Fitting a nanobody around a phenylalanine on a phage protein

A phenylalanine sits near the end of a helix in this bacteriophage protein, with an isoleucine, a leucine and a proline close by. This greasy patch, bordered by aspartates, a glutamine and a lysine, is the site for a designed nanobody of 123 residues. All the structures and binding outcomes here come from computation, and none from measurement.

The target sequence is: MLNLKAVTAGLATVAALISAPSAHADRVDDYVAAYGQDAICPVLDEYPTNAGILGIVNHLVDSEGFTSYSAGLVIAHSVILFCPKHVSVLRKFADTYNGTRSV

The starting nanobody is: QVQLVESGGGLVQAGGSLRLSCAASGATSILNAITWFRQAPGKEREFVAAVSLVADVTTYLPSVKGRFTISRDNAKNTVYLQMSSLKPEDTAVYYCGGITKDGIRRRDDYKYWGQGTQVTVSS

Co-folded model of the target and the binder:
Amino acid sequence: MLNLKAVTAGLATVAALISAPSAHADRVDDYVAAYGQDAICPVLDEYPTNAGILGIVNHLVDSEGFTSYSAGLVIAHSVILFCPKHVSVLRKFADTYNGTRSV
Amino acid sequence: QVQLVESGGGLVQAGGSLRLSCAASGATSILNAITWFRQAPGKEREFVAAVSLVADVTTYLPSVKGRFTISRDNAKNTVYLQMSSLKPEDTAVYYCGGITKDGIRRRDDYKYWGQGTQVTVSS
Repeated sequence: MLNLKAVTAGLATVAALISAPSAHADRVDDYVAAYGQDAICPVLDEYPTNAGILGIVNHLVDSEGFTSYSAGLVIAHSVILFCPKHVSVLRKFADTYNGTRSV
Repeated sequence: QVQLVESGGGLVQAGGSLRLSCAASGATSILNAITWFRQAPGKEREFVAAVSLVADVTTYLPSVKGRFTISRDNAKNTVYLQMSSLKPEDTAVYYCGGITKDGIRRRDDYKYWGQGTQVTVSS
């Protein structure tokens, strides 16, 4: 799974792309510090798509034990801090699952 | 171009405190985030903490959480690293680096590093 660099997950709960502080969610903060720049951002560099985001969320949920919500926080904080060019793909993802219908 | 200048380093006993500053000048509107790194002799550069300049988001190396606080003063274009409960293993040259809003971390982005500021923690 990890060697595919694409991870997918169930996702209607990924709400906070740029959030007020979810202050010290230790696992989220620790993961962002360890992997945001060196893993999350490179996957999005290669797969800057809804599928790329789903792939990361699925890995975080299935392999790392995050909830769908906290997986969304990991991705959002990693992008905000380390690869802000991907903010637009996160917004498109959120629009897709926030009540955006068929496209 | 952006210039980053670190200051505030020094010699301190274990358990002490220091506040580092990263002052940005030039075309600072292109900056998205400031990251602190440190490098001890013979070791690779290590991530310490990062702060977004556009959102209320920070993250820390786990070994410094609870001891270090990163903050920003956008009016002064300065980011601070407040270090407390310092340990000998925190001894390093501390660098701040800038991530641009287009999010490209190319070799050119490393030109936005200061000269570093030495932090020495004696036991």

Numbering runs sequentially along each chain and follows no antibody scheme. The phenylalanine is the target's F82, and in the starting model the nanobody surrounds it with F47 from the framework, A50 from CDR2 and I99 from CDR3. The nanobody's V57 rests against target H77, I80 and L81, while its K65 forms salt bridges with target D26 and D30. Each candidate changes the nanobody and is compared with the reference, meaning the best design so far.

What does K101->I do in CDR3? The candidate ranks far worse. The original lysine only grazes target P84 and K85, yet with isoleucine the nanobody can no longer be placed reliably on the target. Such light contacts explain little, though a greasy side chain may be ill suited to this partly polar edge of the site.

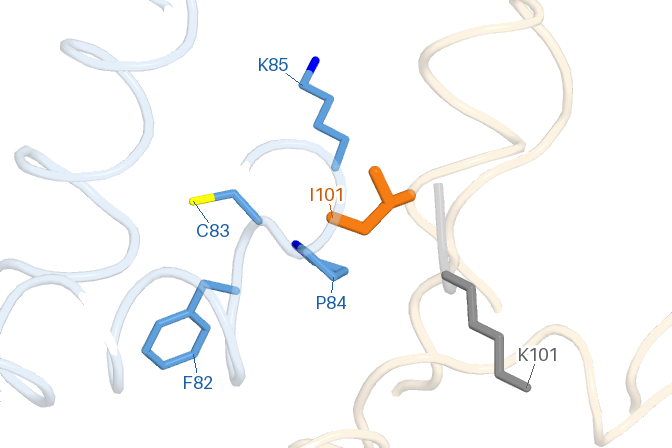
K101->I laid onto the reference pose, with the old side chain in gray, the new one in orange and target F82, C83, P84 and K85 in blue. In every panel, a dashed line is a polar contact in that particular model; the text follows the consensus of the predictions, so the two can differ.

How does T35->I + R105->Y fare? It is expected to reduce affinity sharply. In the reference, T35 of CDR1 brushes target F82 and R105 of CDR3 brushes target Q37. The changes swap a hydroxyl for more hydrocarbon and a positive charge for an aromatic ring. No dependable binding arrangement emerges, and the two effects cannot be separated.

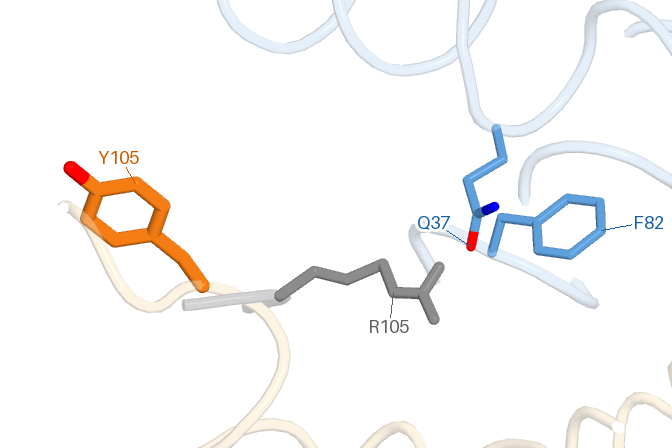
R105->Y laid onto the reference pose, with target Q37 and F82.

What about K101->L? This also ranks far worse, and the lysine's faint contact with target P84 and K85 gives way to an uncertain complex. Leucine branches farther from the backbone than isoleucine does, so the shared result suggests that the trouble lies more in hydrophobic character than in one particular shape.

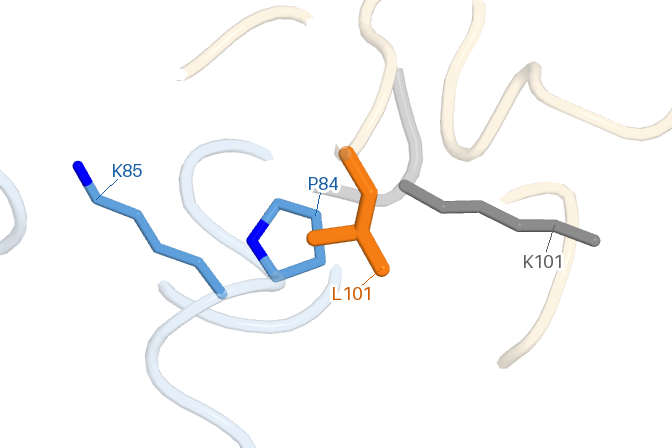
K101->L laid onto the reference pose, beside target P84 and K85.

Where does T35->V + G103->K lead? The modelled interface deteriorates severely, leaving no trustworthy pose. Valine is about the size of threonine but lacks its hydroxyl. The nanobody's G103 skims target F82, C83 and P84, where a lysine could crowd the surface or restrict a bend that glycine permits. Either change could be responsible.

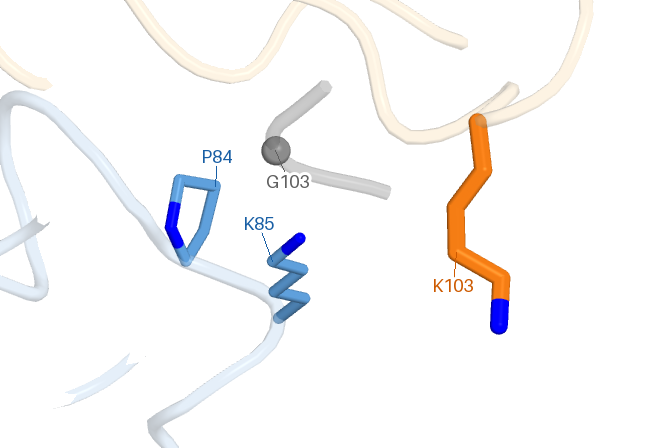
G103->K laid onto the reference pose, near target P84 and K85.

What happens with A33->L + A55->Y? The pair ranks far worse. The nanobody's A33 in CDR1 just reaches target L81, and its A55 in CDR2 just reaches target I80. Larger side chains could in principle cover more of these hydrophobic residues, but the prediction no longer settles on a clear complex. At least one of the alanines may have little room to grow.

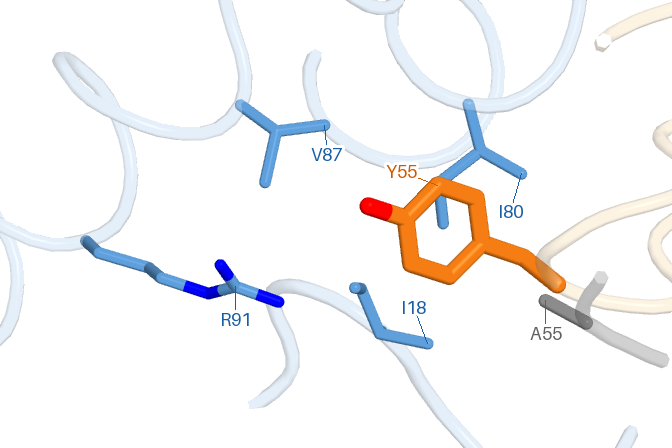
A55->Y laid onto the reference pose, with target I18, I80, V87 and R91.

How does I34->M + I99->L compare? It ranks worse. Neither residue at position 34 of CDR1 makes lasting contact with the target. Leucine at 99 keeps the isoleucine's contact with target F82 and also reaches P84, but the nanobody's T59 loses its hydrogen bond to the backbone of target A33. Touching more of the patch is no guarantee of a better fit, although the cost cannot be assigned to either change.

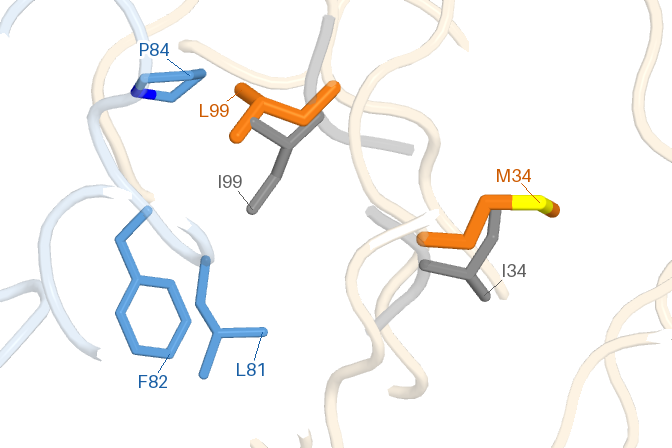
I99->L + I34->M, with target L81, F82 and P84.

What is the effect of N32->V + I99->L? Predicted affinity falls steeply, and the nanobody's placement becomes unclear. In the reference, N32 of CDR1 lies against target P84 and hydrogen bonds to the backbone of target I80. A valine side chain cannot make such a bond, which may contribute, but the branch beside target F82 is reshaped at the same time. The starting design remains the reference.

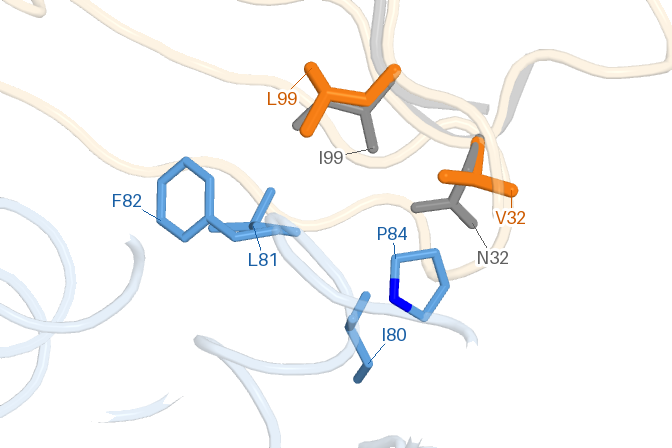
I99->L + N32->V laid onto the reference pose, with target I80, L81, F82 and P84.

What comes of I99->V + I104->V, both in CDR3? The modelled interface improves greatly, and this candidate becomes the reference. Each side chain loses a single carbon. V99 still meets target F82. V104, where isoleucine had no consistent contact, now nestles against that ring and forms a backbone-to-backbone hydrogen bond with the same residue.

The effects spread. The nanobody's K101 settles against target K85 and bonds to it backbone to backbone, and the nanobody's A33 closes onto target L81. In exchange, its N32 and T59 give up their hydrogen bonds to the backbones of target I80 and A33, respectively. A plausible reading is that slimmer side chains let CDR3 lie close enough for main chains to pair, though this candidate cannot divide the credit between the valines.

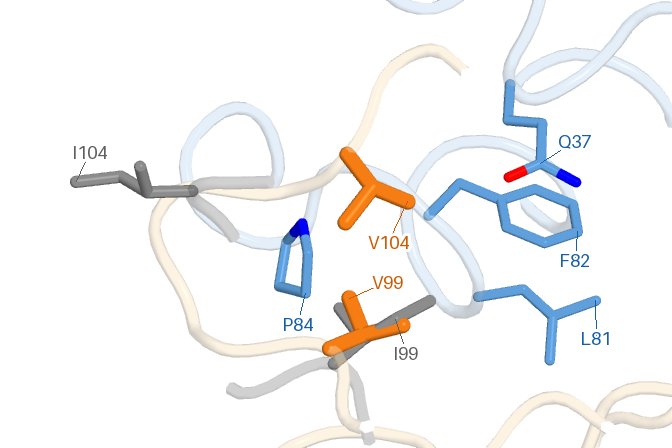
I99->V + I104->V, with target Q37, L81, F82 and P84.

How does G103->N + Y110->R play out? It ranks far worse, with no reliable model of the complex. The nanobody's Y110 hydrogen bonds to target Q37 in the reference, and a flexible, charged arginine may not reproduce that geometry. Asparagine, meanwhile, adds a side chain where glycine passes target F82, C83 and P84. Both explanations remain open.

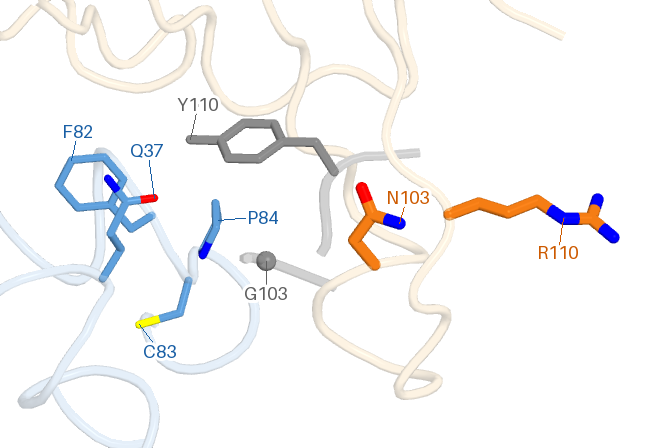
G103->N + Y110->R laid onto the reference pose, with target Q37, F82, C83 and P84.

What does R106->K do in CDR3? The ranking is essentially unchanged, so arginine stays. Both long, positive side chains make only glancing contact with target Q37 and D38. Neither forms a salt bridge with the aspartate, which may be why they are interchangeable.

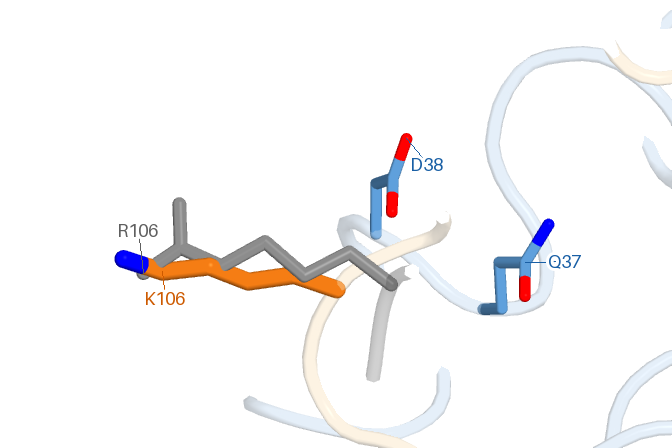
R106->K beside target Q37 and D38.

And R106->G? This is expected to enhance affinity, and it is carried into the reference. In place of the arginine's marginal contacts, glycine forms a backbone-to-backbone hydrogen bond with target Q37. Glycine can adopt angles that other residues find costly, so it probably lets the loop turn its main chain toward the target in a way that arginine and lysine do not.

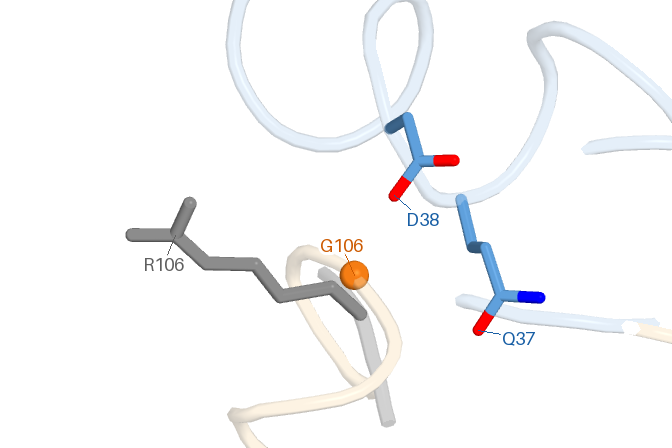
R106->G beside target Q37 and D38.

What follows from V104->I? The modelled interface deteriorates sharply. Isoleucine keeps the backbone hydrogen bond with target F82 but loses the snug contact with that residue. The nanobody's K101 also stops resting against target P84 and K85, and its Y110 against target Q37. This single reversal shows that V104 matters in its own right in the current design. One extra carbon seems enough to unsettle much of the loop.

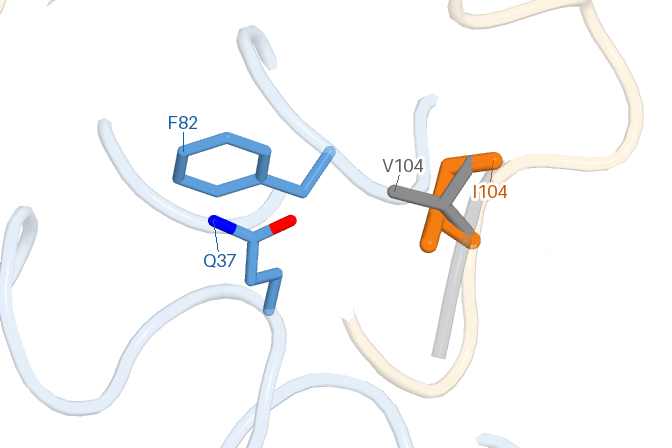
V104->I, with target Q37 and F82.

What does I34->M do alone? The candidate ranks about level with the reference and is not adopted. Neither hydrophobic side chain engages the target consistently, so there is little at the interface to alter. That casts suspicion on I99->L in their earlier pairing, although the reference was different then.

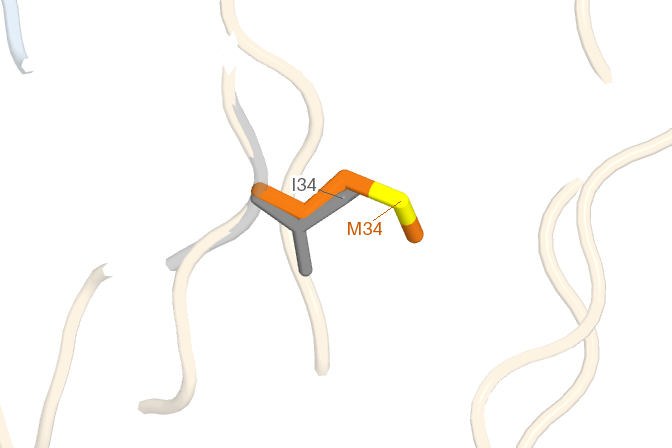
I34->M, with no target residue close enough to be drawn.

How about N32->F + I34->M? Together they are expected to reduce affinity. Phenylalanine lies against target P84 just as asparagine does, and position 34 still stays clear of the target. Elsewhere, the nanobody's R105 loses contact with target P42. Since methionine alone is neutral on this reference, the cost probably comes from the phenylalanine or from the combination.

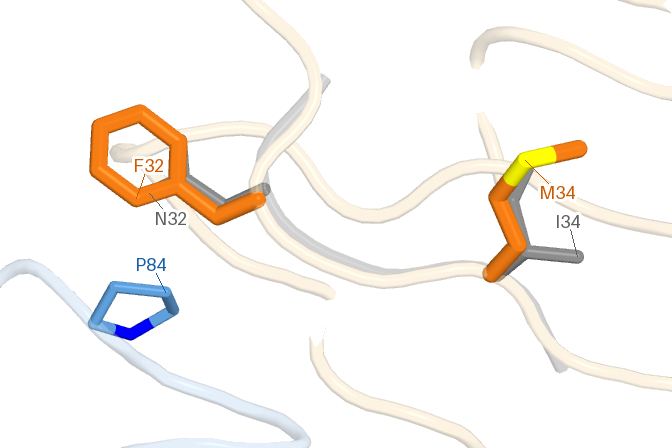
N32->F + I34->M, with target P84.

Where does T35->E rank? Far worse than the reference, and without a credible bound pose. The threonine sits at the fringe of target F82, so glutamate would bring a longer, charged side chain up to a hydrophobic ring, where it may be poorly hydrated. The isoleucine and valine tried here came with other changes, leaving this as the only direct evidence for keeping T35.

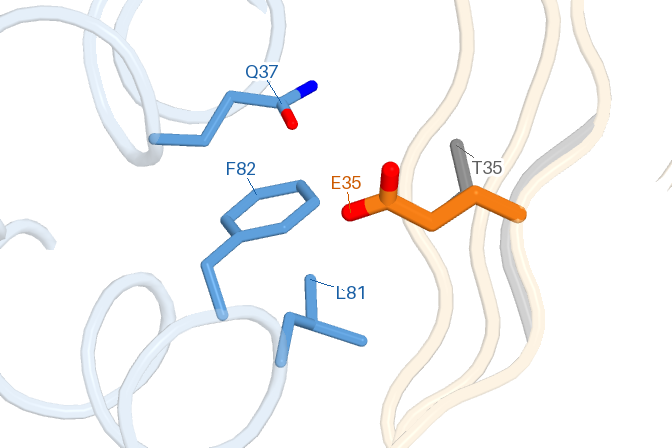
T35->E laid onto the reference pose, with target Q37, L81 and F82.

What is the result of N32->F + K101->S? The modelled interface is about as good as before, and the reference stands. F32 again rests against target P84. Serine at 101 loses the lysine's close contact with target P84 and K85 but preserves the backbone hydrogen bond with K85. In this pairing, then, a positive charge is dispensable. With the earlier isoleucine and leucine results, that suggests a preference for polar residues at 101, though the two changes here could be offsetting each other.

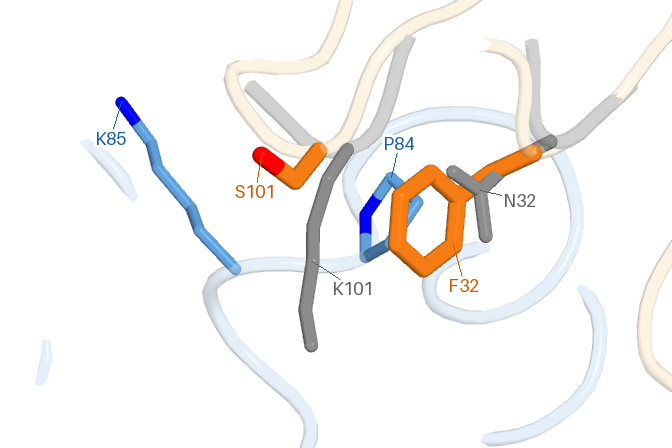
K101->S + N32->F, with target P84 and K85.

The best design overall carries I99->V + I104->V + R106->G. It ranks far better than the start, and its interface is predicted with confidence.

Its sequence is: QVQLVESGGGLVQAGGSLRLSCAASGATSILNAITWFRQAPGKEREFVAAVSLVADVTTYLPSVKGRFTISRDNAKNTVYLQMSSLKPEDTAVYYCGGVTKDGVRGRDDYKYWGQGTQVTVSS

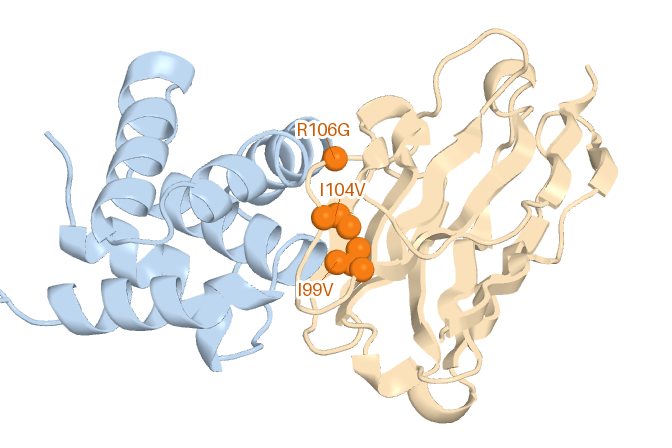
The final complex, with the target in pale blue, the nanobody in pale orange and the side chains that differ from the start as orange spheres.

For this target, the predictions favor a close hydrophobic fit around its F82, supplied by the nanobody's F47, A50, T59, V99 and V104, with A33 and V57 covering target L81. They also favor a CDR3 whose backbone can pair with the target's: position 101 with K85, 104 with F82 and 106 with Q37. Valine suits 104, glycine suits 106, and a polar side chain appears to suit 101. Around the rim, the final model joins the nanobody's K65 to target D26 and D30, R105 to target D45, D56 to target S19 and Y110 to target Q37, although none of these was tested on its own.

The predictions argue against isoleucine at 104, isoleucine or leucine at 101, and glutamate at 35. Paired changes give weaker grounds for avoiding leucine at 99 and for keeping the nanobody's A33, A55 and G103 small. Above all, they favor compact side chains that leave CDR3 room to lie along the target.